The target was vertebrate nuclear transport factor 2, which carries Ran into the nucleus. The site lay along a helix near its amino terminus and an adjacent strand, and the binder was a nanobody.

Target sequence: MGDKPIWEQIGSSFIQHYYQLFDNDRTQLGAIYIDASCLTWEGQQFQGKAAIVEKLSSLPFQKIQHSITAQDHQPTPDSCIISMVADEDPIMGFHQMFLLKNINDAWVCTNDMFRLALHNFG

Starting nanobody: QVQLQESGGGLVQSGGSLRLSCAASRNISLIHDMGWYRQAPGNQRELVASIDLFGITEYVDSVKGRFTISRDIAENTVYLQMNSLNPEDTAVYYCKGEQRRGKDTIEYWGKGTQVTVSS

The two are predicted to dock like this:
Amino acid sequence: MGDKPIWEQIGSSFIQHYYQLFDNDRTQLGAIYIDASCLTWEGQQFQGKAAIVEKLSSLPFQKIQHSITAQDHQPTPDSCIISMVADEDPIMGFHQMFLLKNINDAWVCTNDMFRLALHNFG
Amino acid sequence: QVQLQESGGGLVQSGGSLRLSCAASRNISLIHDMGWYRQAPGNQRELVASIDLFGITEYVDSVKGRFTISRDIAENTVYLQMNSLNPEDTAVYYCKGEQRRGKDTIEYWGKGTQVTVSS
């Protein structure tokens, strides 16, 4: 297996970076969002870096260790990267999607959608 | 056989400015973290500044406010704008690149460029 495509290299590096911050100190996640960013967390929208960090910092999680079981990365026609992750933990599984954009030679997250994976088991 | 090549060093008077550049060989698709280190005679090599893919920077305290690191990710190139130079900034400046391959990290170093600041 040779080198992965560049969008996979960037996307996987972002996922590692994101959850390292999320698991260790969520107050520092502001560095990855911009004022134009939007987070949807279980259907509720948060607009802008400050609102996003406030929401993530308020989550009732203590230090957690995410176990990402799958990742998918796609380039977009406008040179962004879609990164989707799954954590299939039977108790706290989730899906999360990120849109990554290179702005001023820094990859940032402009869109973030999170859903718990255990909804709607019949 | 990745090669980093620095340029922009030289002799400058105290208070002056220099801009260093470092480019990686074209056969590398991506270097994750890039940075600058410096070494004066008799001293250990020390971090000056670094920058990652996400714009997170780190600077040694002695250069904060005077030096600015930036990069061109597509060209695997890193820059160091050095303002308000003083004789204590005199050193050989080395470019460093870190490439991540799975869980492994591969380090690359340039050959260095001399910066000399006269009083």

All structures and binding outcomes here were predictions, untested by experiment. Numbering ran sequentially along each chain, without an antibody scheme. A script chose the changes, always on the nanobody, and each trial was compared with the working design, the best so far.

Trial 1 put phenylalanine in place of Leu30 in CDR1, with isoleucine for Leu53, glycine for Phe54 and tyrosine for Ile56 in CDR2. On the target, Leu30 had rested against Gln9, Leu53 had hydrogen-bonded backbone to backbone with Trp107, Phe54 had nestled among Ser13, Phe14, His17 and Trp107, and Ile56 had grazed His17 and Ala31. The predicted effect was strongly negative, with no reliable placement on the target. Losing the ring at 54 probably emptied an aromatic niche, though no change was tested alone.

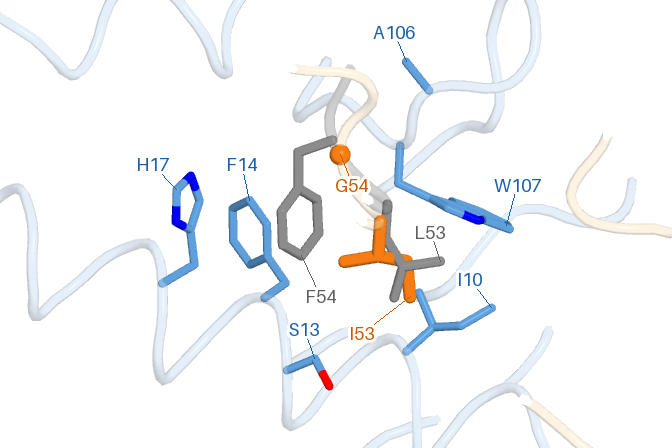
Glycine 54 and isoleucine 53 on the earlier pose near target Phe14, His17 and Trp107, with old side chains gray, new ones orange and target residues blue. Each close-up shows one of several predicted models, with close polar atoms joined by dashes; the description keeps to bonds found in a majority of the models.

Trial 2 placed isoleucine at Ser29, which had hydrogen-bonded to target Gln9, and arginine at Gln99 and threonine at Ile106, CDR3 positions without lasting contacts. This was predicted to impair binding severely. No dependable pose emerged, perhaps because serine's bond was gone.

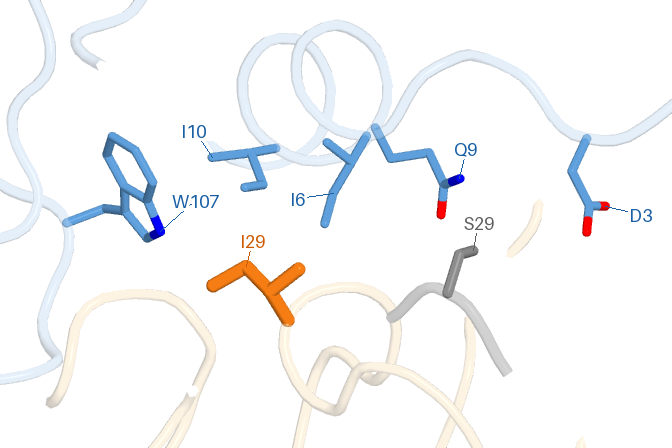
Isoleucine 29 on the earlier pose, near target Ile6 and Gln9.

Trial 3 tried valine in place of Leu30 and isoleucine in place of Asp52, Leu53 and Phe54. Asp52 had brushed target His17, while the others had met the helix and Trp107. The set was predicted to be very harmful, and the pose became uncertain. Branched aliphatic side chains may have been poor substitutes for a flat ring and its neighbours.

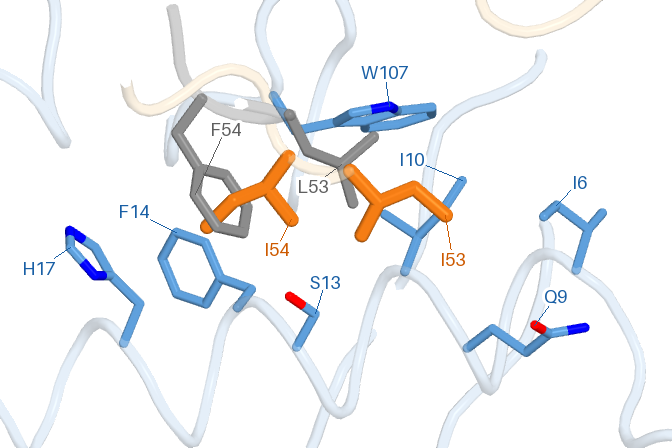
Isoleucines 53 and 54 near target Phe14, His17 and Trp107.

Trial 4 brought aspartate in place of Ile28 and His32, asparagine for Asp52 and isoleucine for Arg100. Ile28 had lacked a steady partner, His32 had hydrogen-bonded to target Ser13, and Asp52 and Arg100 had skimmed target His17 and Gln16. The predicted effect was positive, making this the working design. Asp32 kept the Ser13 bond, and Asp28 and Leu30 made backbone hydrogen bonds to target Gln9. Leu30 also reached target Ile10, and Gly102's backbone bonded to target Gln16. Together the changes seemed to seat the loops better along the helix.

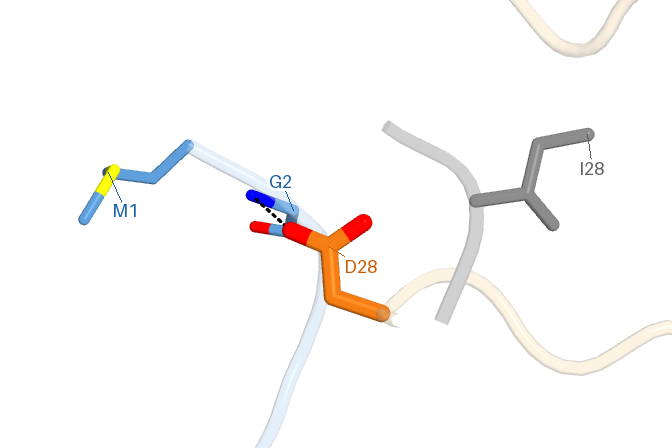
Aspartate 28 near target Met1 and Gly2, with the old binder laid onto the new pose.

Trial 5 again put isoleucine in place of Ser29, arginine for Gln99 and threonine for Ile106. Ser29 now only grazed target Gln9, and the other two had no steady partners. This time the set was expected to enhance affinity, and it was carried forward. Ile29 lay against target Gly2, Arg99 hydrogen-bonded to target Gln9, and Arg101 gained a bond to target Ser13. With the CDR1 backbone already holding Gln9, serine had plausibly become dispensable.

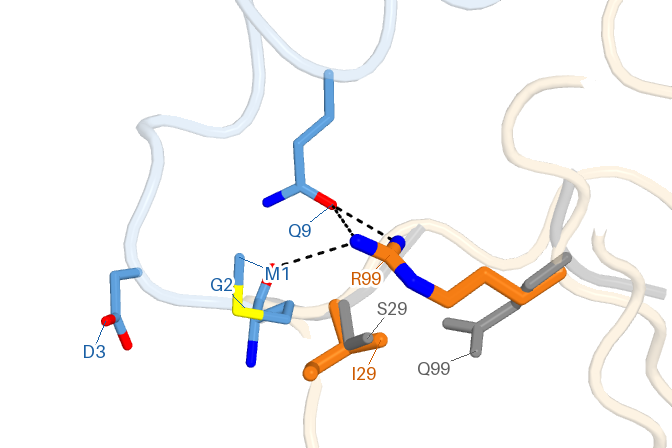
Isoleucine 29 and arginine 99 near target Gly2, Asp3 and Gln9.

Trial 6 put tyrosine in place of Asp28, phenylalanine for Leu30 and tryptophan for Arg99. All had bonded to target Gln9, and Leu30 had also touched Ile6 and Ile10. Affinity was expected to fall sharply, and no trustworthy pose remained. The rings may have crowded this stretch of helix.

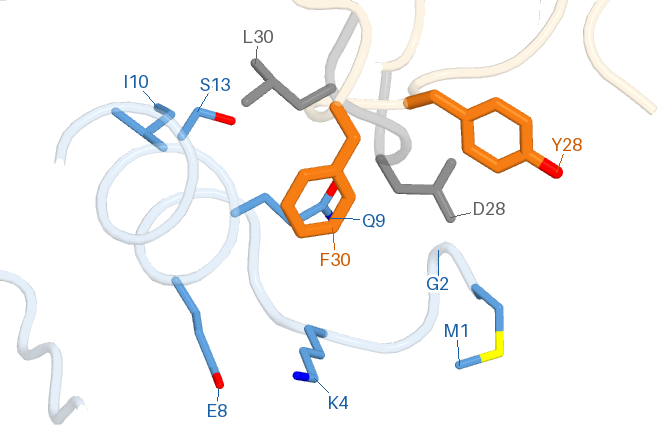
Phenylalanine 30 and tyrosine 28 on the earlier pose, near target Gln9 and Ile10.

Trial 7 used tryptophan in place of Asp28, threonine for Leu30, phenylalanine for Leu53 and alanine for Phe54. The first pair had held the target's Gln9, the second its Trp107. The predicted effect was heavily negative, leaving the placement unresolved. Shrinking residues 30 and 54 probably weakened both hydrophobic anchors.

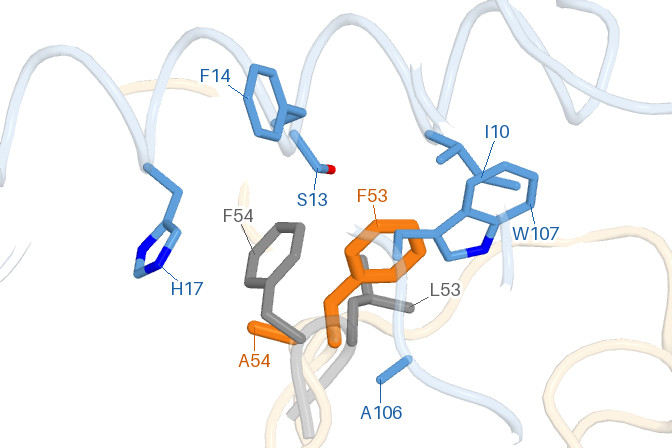
Phenylalanine 53 and alanine 54 on the earlier pose, near target Phe14 and Trp107.

Trial 8 tested isoleucine alone in place of Leu53, the backbone partner of target Trp107. It was predicted to be harmless but no better, so leucine stayed. The backbone bond survived, though Arg101 lost target Ser13. A similarly sized hydrophobic residue apparently served equally well.

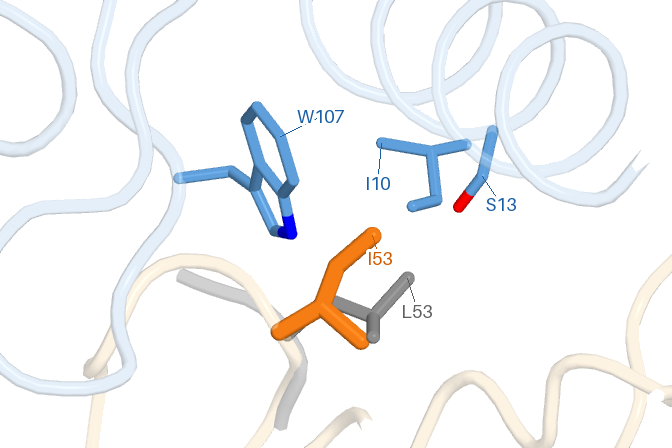
Isoleucine 53 near target Ile10, Ser13 and Trp107.

Trial 9 put threonine in place of that same Leu53, beside target Trp107. This was predicted to impair binding. Threonine kept the bond and touched Trp107, Phe54 met target Ser13, and Arg99 formed a salt bridge with target Asp3. But Leu30 lost target Ile6, and Arg101 lost Ser13. A smaller, polar residue perhaps shifted the whole fit.

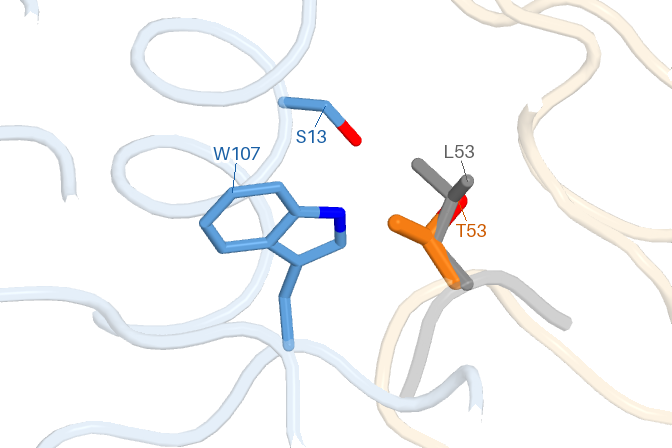
Threonine 53 near target Ser13 and Trp107.

Trial 10 introduced histidine in place of Arg26, asparagine for Asp28 and glutamine for Arg101. On the target, these had respectively brushed Gly2, bonded to Gln9, and bonded to Gln9 and Ser13. The set was expected to reduce affinity. Asn28 kept its backbone bond, but His26 and Gln101 had no stable partners, and Leu30 left target Ile6. Those losses apparently outweighed new contacts from Ile29 and Arg99 to target Asp3.

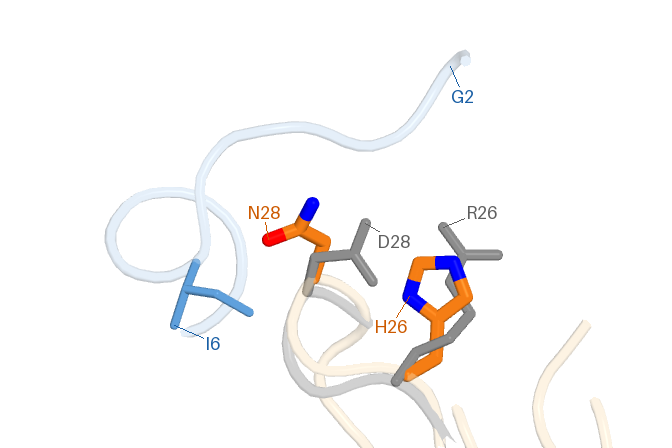
Asparagine 28 and histidine 26 near target Gly2 and Ile6.

Trial 11 put asparagine in place of Asp28 and Arg99, both bonded to target Gln9, and valine in place of Ile100, which grazed target Gln16, and Gly102, which bonded to it. The combination was predicted to be very harmful. Val100 took over the Gln16 bond and some packing appeared elsewhere, but Asn99 lost Gln9 and Leu30 lost target Ile6. Asparagine was probably too short to replace arginine.

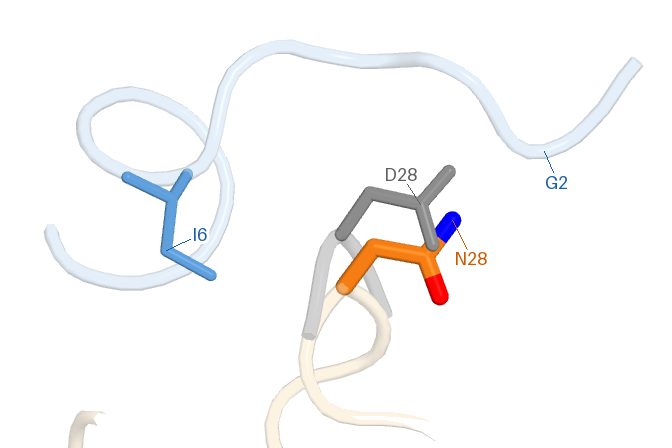
Asparagine 28 near target Gly2 and Ile6.

Trial 12 tried leucine in place of Ile29, phenylalanine for Leu30, methionine for Leu53 and lysine for Phe54. The old residues had touched the target's Gly2, helix and Trp107. Predicted binding suffered greatly, and no pose was convincing. Burying lysine's charge among aromatic rings was one likely cost.

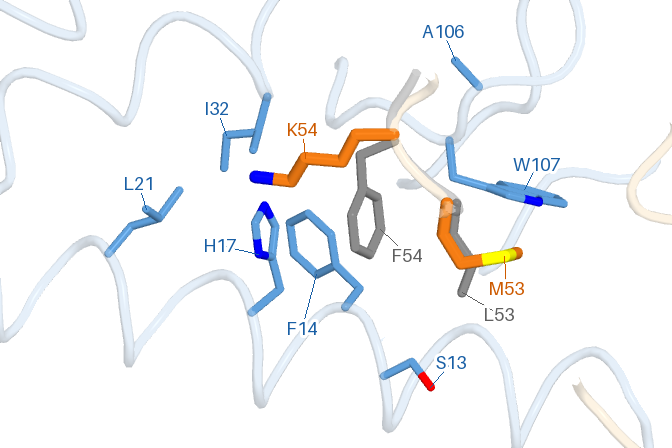
Lysine 54 and methionine 53 on the earlier pose, near target Phe14, His17 and Trp107.

Trial 13 placed threonine at Ile29, serine at Leu53 and isoleucine at Gly102, the partners of target Gly2, Trp107 and Gln16. The predicted effect was strongly negative, without a settled pose. Lost hydrophobic bulk or a stiffer CDR3 could have been responsible.

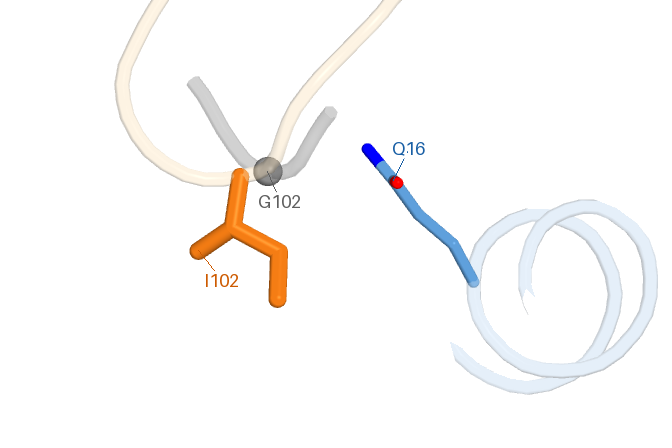
Isoleucine 102 on the earlier pose, near target Gln16.

Trial 14 put isoleucine alone in place of Leu30, which lay against target Ile6, Gln9 and Ile10. The change was predicted to be helpful and joined the working design. The contacts, including the Gln9 backbone bond, stayed the same and so did not explain the gain. Isoleucine's shape may simply have fitted better.

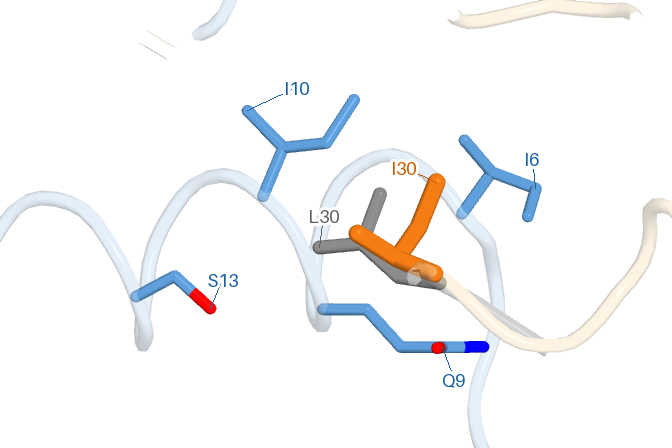
Isoleucine 30 near target Ile6, Gln9 and Ile10.

Trial 15 used isoleucine in place of Asp28 and Thr57, and glutamine for Arg99. Asp28 and Arg99 had bonded to target Gln9, while Thr57 had no steady contact. This was expected to reduce affinity greatly. Ile28 kept the backbone bond and Ile100 settled against target Gln16, but Gln99 lost Gln9, again suggesting that arginine's reach mattered.

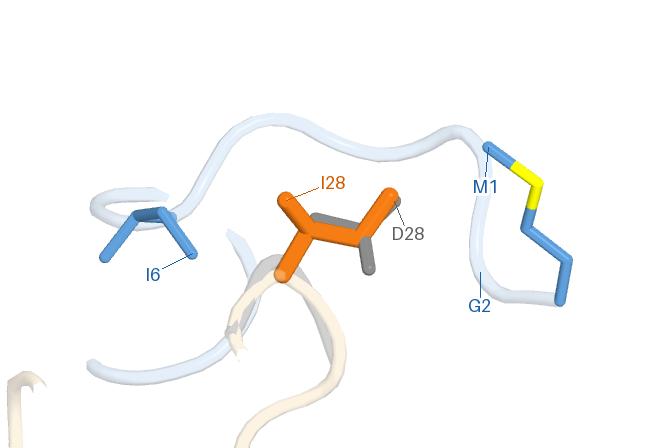
Isoleucine 28 near target Met1, Gly2 and Ile6.

The best design combined trials 4, 5 and 14. Its interface was confidently modelled, and its predicted binding far exceeded that of the start.

Final nanobody: QVQLQESGGGLVQSGGSLRLSCAASRNDIIIDDMGWYRQAPGNQRELVASINLFGITEYVDSVKGRFTISRDIAENTVYLQMNSLNPEDTAVYYCKGERIRGKDTTEYWGKGTQVTVSS

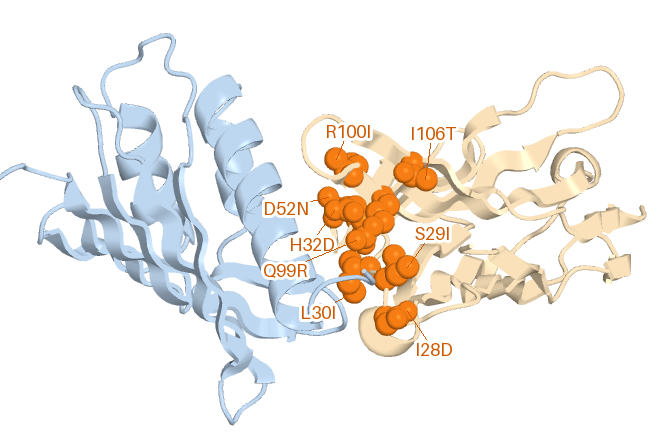
The final complex, target pale blue and binder pale orange, with side chains differing from the start as orange spheres.

So what did this target want? The predictions favored two hydrophobic anchors: Ile30 against target Ile6, Gln9 and Ile10, and Phe54 among target Ser13, Phe14, His17 and Trp107. Beside Phe54, leucine or isoleucine suited position 53, whose backbone paired with Trp107. Hydrogen bonds surrounded these anchors, from Arg99 and the backbones of Asp28 and Ile30 to target Gln9, from Asp32 to target Ser13, and from Gly102 to target Gln16. Framework Ile73 held target Asp105, despite the like charge of nearby binder Asp72.

The predictions disfavored threonine at 53. They also disfavored designs that put a ring at 30, removed the ring at 54, or replaced Arg99 or Gly102, although those changes always came with others. And as trials 2 and 5 showed, a set of changes could be favored only once its surroundings suited it.